The starting design is a nanobody directed at the TIGR02281 family clan AA aspartic protease from Brevundimonas. Every structure here is a model of target and binder together, and every binding outcome is a prediction drawn from such models.

Target sequence: MSGSVSGSAVLAAAVGTSLLAAWGFGALSDKSAQAAAQPVPVVRNSEAATPIQRGPDGHYWARARIGDQPIALLVDTGAAAVVLRPADARVLGLNPETLDYSQSIRTASGMAQAASITLSHVTVAGVEVRDVAALVVQADLPHSLLGMSFLGRLSGFEATPEGLVLKP

Starting nanobody: QVKLQESGGGLVQPGGSLRLSCASSVPLSRIFVMGWYRQAPGKQRELVAGIYIFGSTNYADSVKGRFTISRDDAKNTVFLQMNSLTTEDTAVYYCNAELLEDIDGGDYWGQGTQVTVSS

Predicted structure:
Amino acid sequence: MSGSVSGSAVLAAAVGTSLLAAWGFGALSDKSAQAAAQPVPVVRNSEAATPIQRGPDGHYWARARIGDQPIALLVDTGAAAVVLRPADARVLGLNPETLDYSQSIRTASGMAQAASITLSHVTVAGVEVRDVAALVVQADLPHSLLGMSFLGRLSGFEATPEGLVLKP
Amino acid sequence: QVKLQESGGGLVQPGGSLRLSCASSVPLSRIFVMGWYRQAPGKQRELVAGIYIFGSTNYADSVKGRFTISRDDAKNTVFLQMNSLTTEDTAVYYCNAELLEDIDGGDYWGQGTQVTVSS
Repeated sequence: MSGSVSGSAVLAAAVGTSLLAAWGFGALSDKSAQAAAQPVPVVRNSEAATPIQRGPDGHYWARARIGDQPIALLVDTGAAAVVLRPADARVLGLNPETLDYSQSIRTASGMAQAASITLSHVTVAGVEVRDVAALVVQADLPHSLLGMSFLGRLSGFEATPEGLVLKP
Repeated sequence: QVKLQESGGGLVQPGGSLRLSCASSVPLSRIFVMGWYRQAPGKQRELVAGIYIFGSTNYADSVKGRFTISRDDAKNTVFLQMNSLTTEDTAVYYCNAELLEDIDGGDYWGQGTQVTVSS
């Protein structure tokens, strides 16, 4: 298996799979060396393309701003669209009970009905995409997904030691 | 704007237990990740345990099997159950939280609570 975990980006030529690195020190571990008195950083670099940190479970959990609302999403290249659970749709101001659930989709818990919507603005890691296709599922999902209707609009994305870097 | 208040520290004998609490002024549904850090005299602050919004957890190797992080959304509180304590666990323990909307890396710290393990 190409799970070799050491080396530079050149060695990541091994590598299309260094993404499996078991370095479970995502956002939490970044704080372990900081002094308690560390000041709030100057915001300029924080506003830009901060990599999406890999969580301790090995997944990339993105914080998206959708409209003016923050939503946590699992990065999932296997999903064709952004997929919203009903609780997240409510945060966005939708009423899930009144949407048009005319599509059937397969979820981890079986077949579910879904309503197609368009999200006018989605920002992840400093990258904004407009008019993002999304599905609101009529199912009890544990989390929403950041799928290819967002990710496929990018020029690319790359797993690095600093996290998942989105390329607009 | 977010206030975190730790409690539950104190003096305990080796082999004993303590439970630390971190009460949040905002609902835990707004917190993306919450963690416990500790700093012993003369040492760098280190991660002890963390819990993400969807329930996944992480532990420093030195505490795995002895410490358990958990959350109670109704009380807006995260807990650290510390068992089988040794003198090497003596430190100030800090709660830290990153909000869901703070995508630029902003975070919030509590004031800390002292844990002293001594015979």

Residues are numbered sequentially along each chain, without an antibody numbering scheme. The nanobody rests on a target helix carrying L28 and K31, on strands carrying W61, R63 and P70 to A72, and on a loop around P56. Its CDR1 and CDR2 loops supply aromatic rings, CDR3 lies against target R63 and K31, and framework residues Y37 and L47 meet the helix.

What happens with G50L in CDR2 and D104Y in CDR3?

Result: The pair is predicted to be severely damaging, and the starting design stays. Binder G50 only grazes target L28, and D104 has no consistent partner. With both enlarged, the model cannot place the nanobody reliably, so the contacts do not reveal which substitution is responsible.

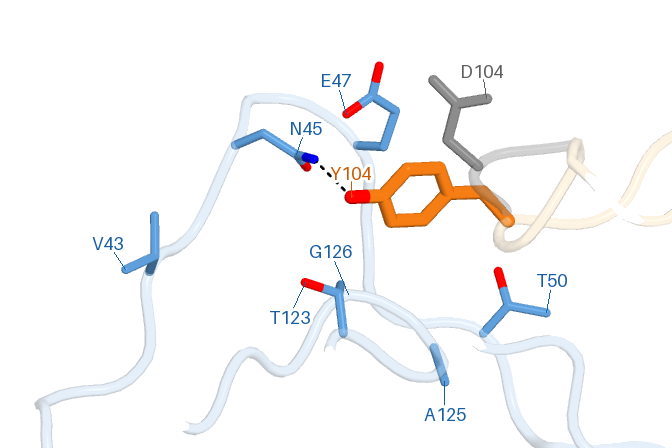
D104Y near target V43, N45, E47 and T50, with the old side chain gray, the new one orange and target residues blue. Throughout, dashed lines are the polar contacts of just the one model drawn; the text follows the consensus of the predictions, so the two can differ.

How do Y52F and F54G, both in CDR2, fare?

Result: This variant scores below the starting design and is dropped. Binder F52 keeps tyrosine's contact with target P56 and adds L28. Glycine at 54, however, hardly reaches the surface that phenylalanine covers on target W61, A72 and H143. A hydrogen bond from binder N58 to the target backbone also disappears. The missing ring is a plausible cause, though two positions change together.

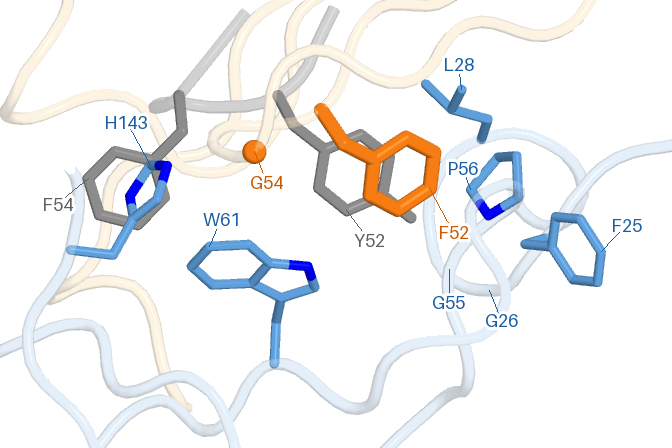
Y52F and F54G with target L28, P56, W61 and H143.

What does F54Y do on its own?

Result: It is predicted to be advantageous and is carried forward. Tyrosine keeps the ring against target W61 but gives up A72 and H143, and the hydrogen bond from binder N58 is lost. Its hydroxyl may suit the polar surroundings, but the contacts do not explain the gain.

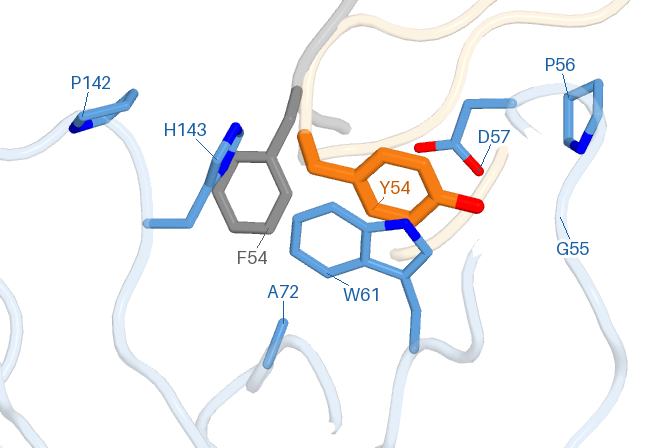
F54Y among target P56, D57, W61, A72 and H143.

What follows from Y54P in CDR2 with I103L in CDR3?

Result: The combination is expected to hurt, so the F54Y design stays. The nanobody shifts, with proline touching target W61 and H143, and leucine lying against target R63 and R65, where isoleucine makes little contact. These extra contacts may not compensate for losing an aromatic ring and constraining the CDR2 backbone.

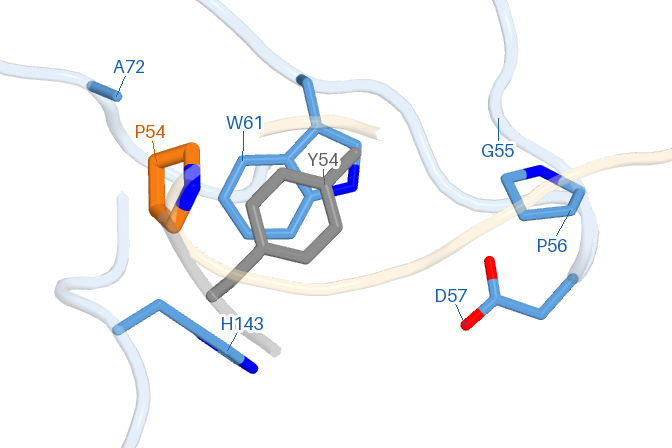
Y54P beside target P56, W61 and H143.

How does the design respond to F32N in CDR1 and L100N in CDR3?

Result: The prediction is that they are very harmful, and neither is kept. Binder F32 lies on target W61 and R63, while L100 covers target R63, P70, I71 and A72. With asparagine at both positions, no dependable pose emerges. Small polar amides are probably poor replacements on this largely nonpolar patch, though their separate effects are unknown.

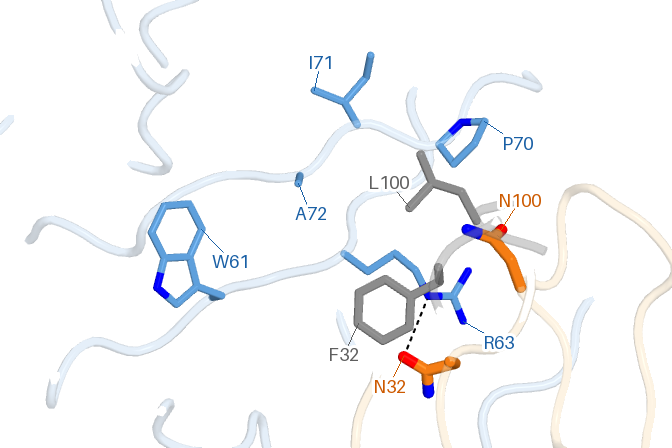
F32N and L100N with target W61, R63, P70, I71 and A72.

What is the effect of E98H in CDR3?

Result: The variant scores below the best design so far and is set aside. Binder E98 forms salt bridges with both target K31 and R63, linking helix and strand. Histidine holds no lasting contact, and the pose moves. Being mostly uncharged, it presumably cannot replace a carboxylate between two positive side chains.

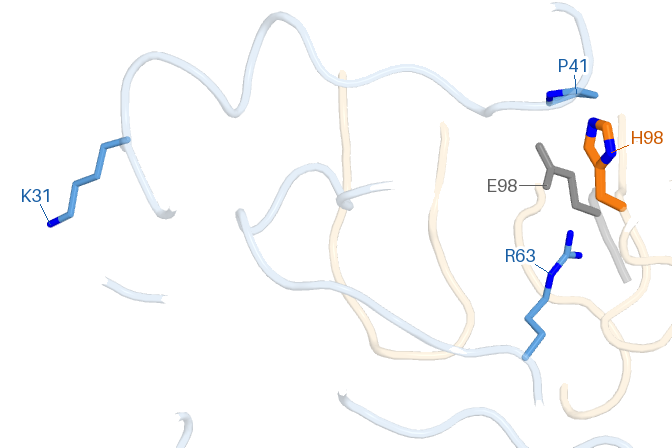
E98H with target K31, P41 and R63.

What comes of F32W in CDR1 together with D102V in CDR3?

Result: The pair is predicted to be helpful, and both substitutions join F54Y. Tryptophan meets the same target residues as phenylalanine, W61 and R63, with a broader ring. Valine rests against R63, which aspartate only brushes in the preceding design. The pose adjusts, and binder L100 gains a backbone hydrogen bond to that arginine. Closer packing around it may explain the gain, but neither substitution can be credited alone.

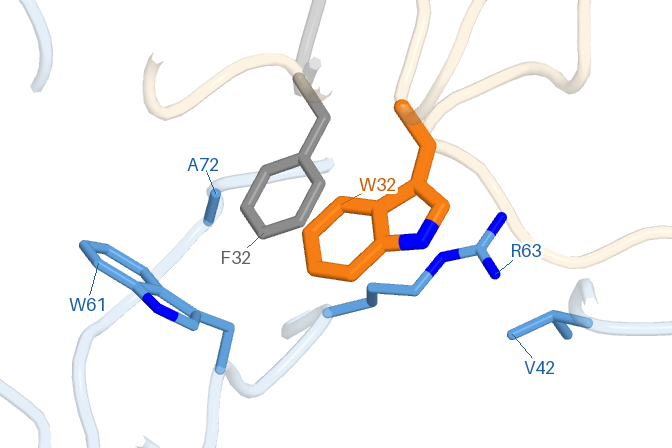
F32W next to target V42, W61, R63 and A72.

How does S56L in CDR2 fare?

Result: It is expected to hurt badly, and serine stays. Both side chains touch target P56 and D57, but the nanobody repositions with leucine. A bulky nonpolar group may fit poorly beside the charged aspartate, although the contacts alone do not account for so large a loss.

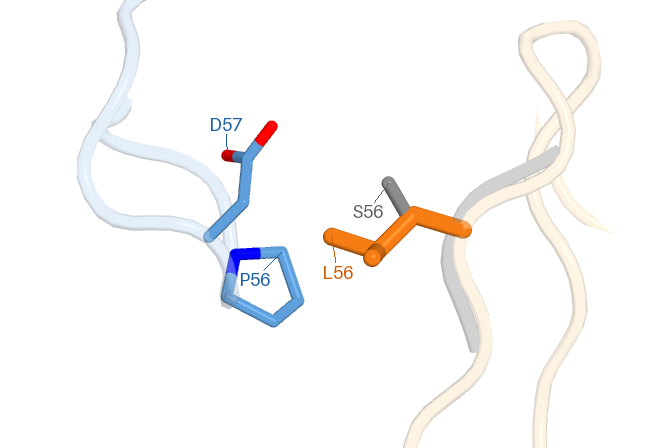
S56L at target P56 and D57, with the old binder laid onto the new pose.

What happens with Y52I and Y54L in CDR2?

Result: This variant scores far below the best design so far and is discarded. The two tyrosines lie on target P56 and W61, respectively, and with branched aliphatic replacements the model finds no convincing placement. Flat rings stack well on proline and tryptophan, so hydrophobicity alone may be insufficient at one or both positions.

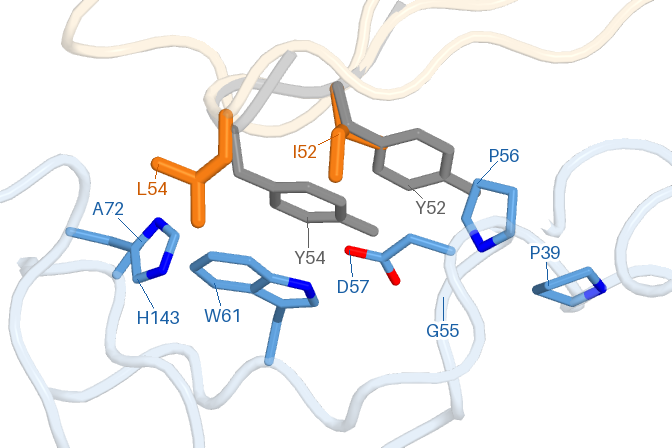
Y52I and Y54L near target P56, D57 and W61, with the variant laid onto the earlier design's pose.

What does E101D in CDR3 do?

Result: The substitution is predicted to be advantageous and enters the best design so far. Aspartate retains glutamate's contact with target P70 and adds a salt bridge to target R65. As the pose shifts, binder Y37 gains packing on target K31 and S32, and binder L47 makes a backbone hydrogen bond to S32. The charge is unchanged, so the shorter side chain probably positions it better.

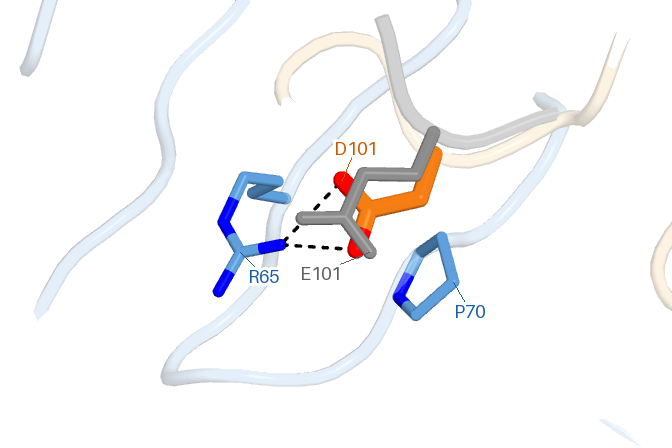
E101D with target R65 and P70, the old binder laid onto the new pose.

What follows from W32G in CDR1 and Y59F in CDR2?

Result: Together they are predicted to be highly damaging, and both are left behind. Binder W32 covers target W61 and R63, whereas Y59 only skims target F25. The variant cannot be positioned with confidence. Removing the whole tryptophan side chain seems a likelier cause than removing a peripheral hydroxyl, but this pairing cannot separate them.

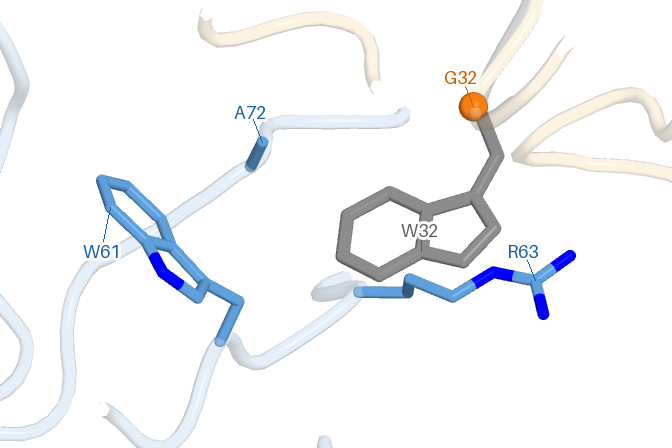
W32G by target W61, R63 and A72, with the variant laid onto the earlier design's pose.

How does the design respond to Y54F and D101E?

Result: Restoring these two starting residues is expected to hurt greatly, so Y54 and D101 remain. Phenylalanine keeps target W61 but trades D57 for P56. Glutamate still touches target P70 but loses the salt bridge to R65, and binder I103 also leaves that arginine. The outcome agrees with the separate gains from F54Y and E101D.

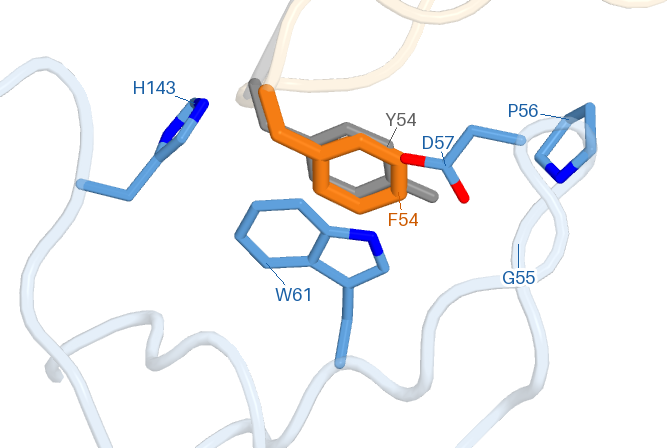
Y54F with target P56, D57, W61 and H143.

What is the effect of L100E in CDR3?

Result: It is predicted to be very harmful, and leucine is retained. Glutamate keeps the backbone hydrogen bond to target R63, still touches P70 and I71, and adds a hydrogen bond to the backbone of target A72. Yet it loses leucine's packing on R63 and A72 and forms no salt bridge. The cost of burying a charge in this patch probably outweighs the new hydrogen bond.

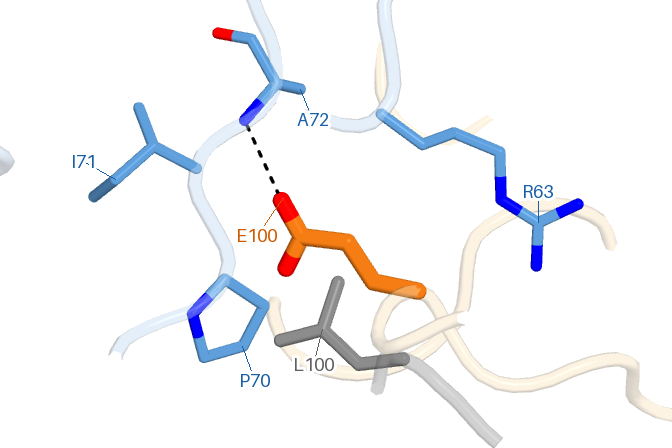
L100E among target R63, P70, I71 and A72.

What does Y52F do on its own?

Result: It is predicted to be tolerated, with no clear gain, so tyrosine stays. The ring remains on target P56 but loses L28. Elsewhere, binder S56 gains a hydrogen bond to target D57, while binder N58 leaves target F25. The hydroxyl appears dispensable, which points to F54G as the trouble in the earlier pair, although the surrounding design has since changed.

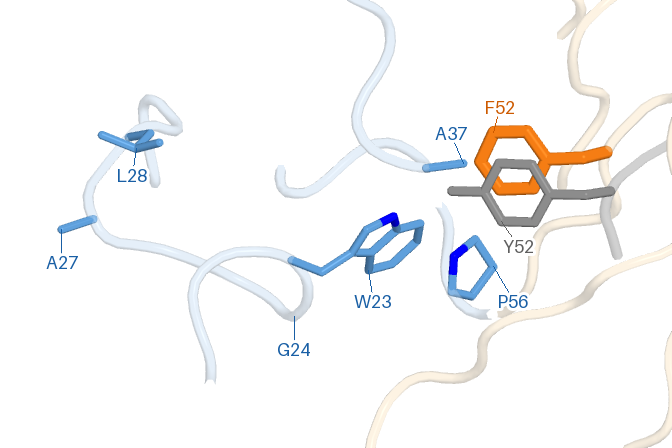
Y52F near target A27, L28 and P56.

What does G50L do on its own?

Result: The variant scores about level with the best design so far and is not adopted. Glycine grazes target L28, and leucine finds no regular partner. The pose shifts, and binder V33 and Y37 lose contacts with the target helix, so the contacts do not explain the even outcome. Suspicion for the earlier paired loss falls on D104Y, though that variant had a different background.

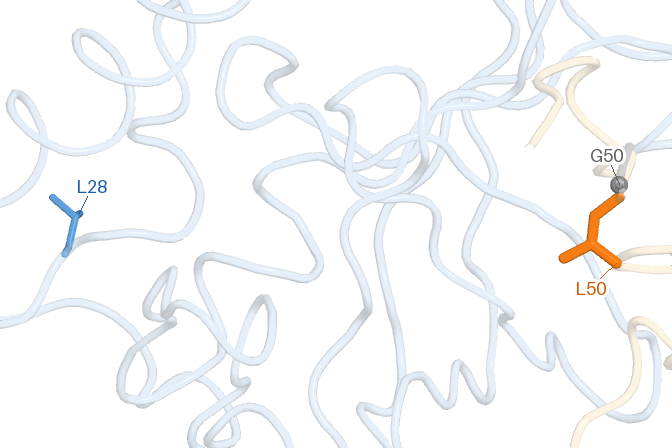
G50L beside target L28.

The best design overall carries F32W, F54Y, E101D and D102V. It scores far above the starting design, and its interface is modeled with confidence.

Final nanobody: QVKLQESGGGLVQPGGSLRLSCASSVPLSRIWVMGWYRQAPGKQRELVAGIYIYGSTNYADSVKGRFTISRDDAKNTVFLQMNSLTTEDTAVYYCNAELLDVIDGGDYWGQGTQVTVSS

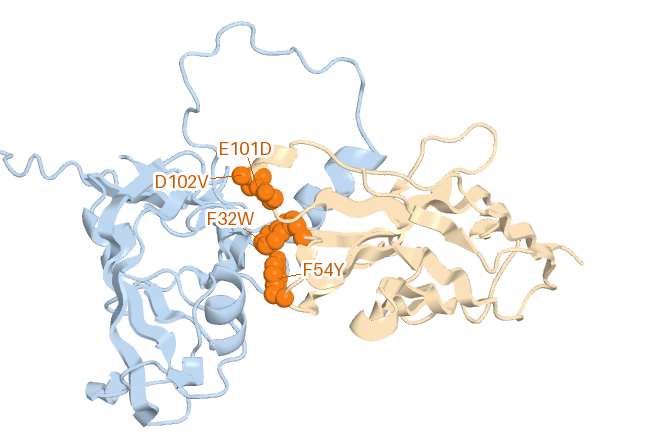
The whole final complex, with the target pale blue, the binder pale orange and the side chains that differ from the start as orange spheres.

For this target, the predictions favor a binder that combines nonpolar packing with well-placed acids. Aromatic rings suit binder positions 32, 52 and 54, against target R63, P56 and W61. Tyrosine is preferred at 54, while tyrosine and phenylalanine both serve at 52. Leucine at 100 covers target P70 to A72, and valine at 102, introduced alongside W32, rests on target R63. Glutamate at 98 bridges target K31 and R63, and aspartate at 101 pairs with target R65. Binder V33, Y37, L47, N96 and D107 hold the target helix in the final model, though none is varied here.

The predictions argue against stripping the aromatic rings, removing the negative charge at 98, putting one at 100, lengthening the acid at 101, or replacing the small polar serine at 56 with leucine.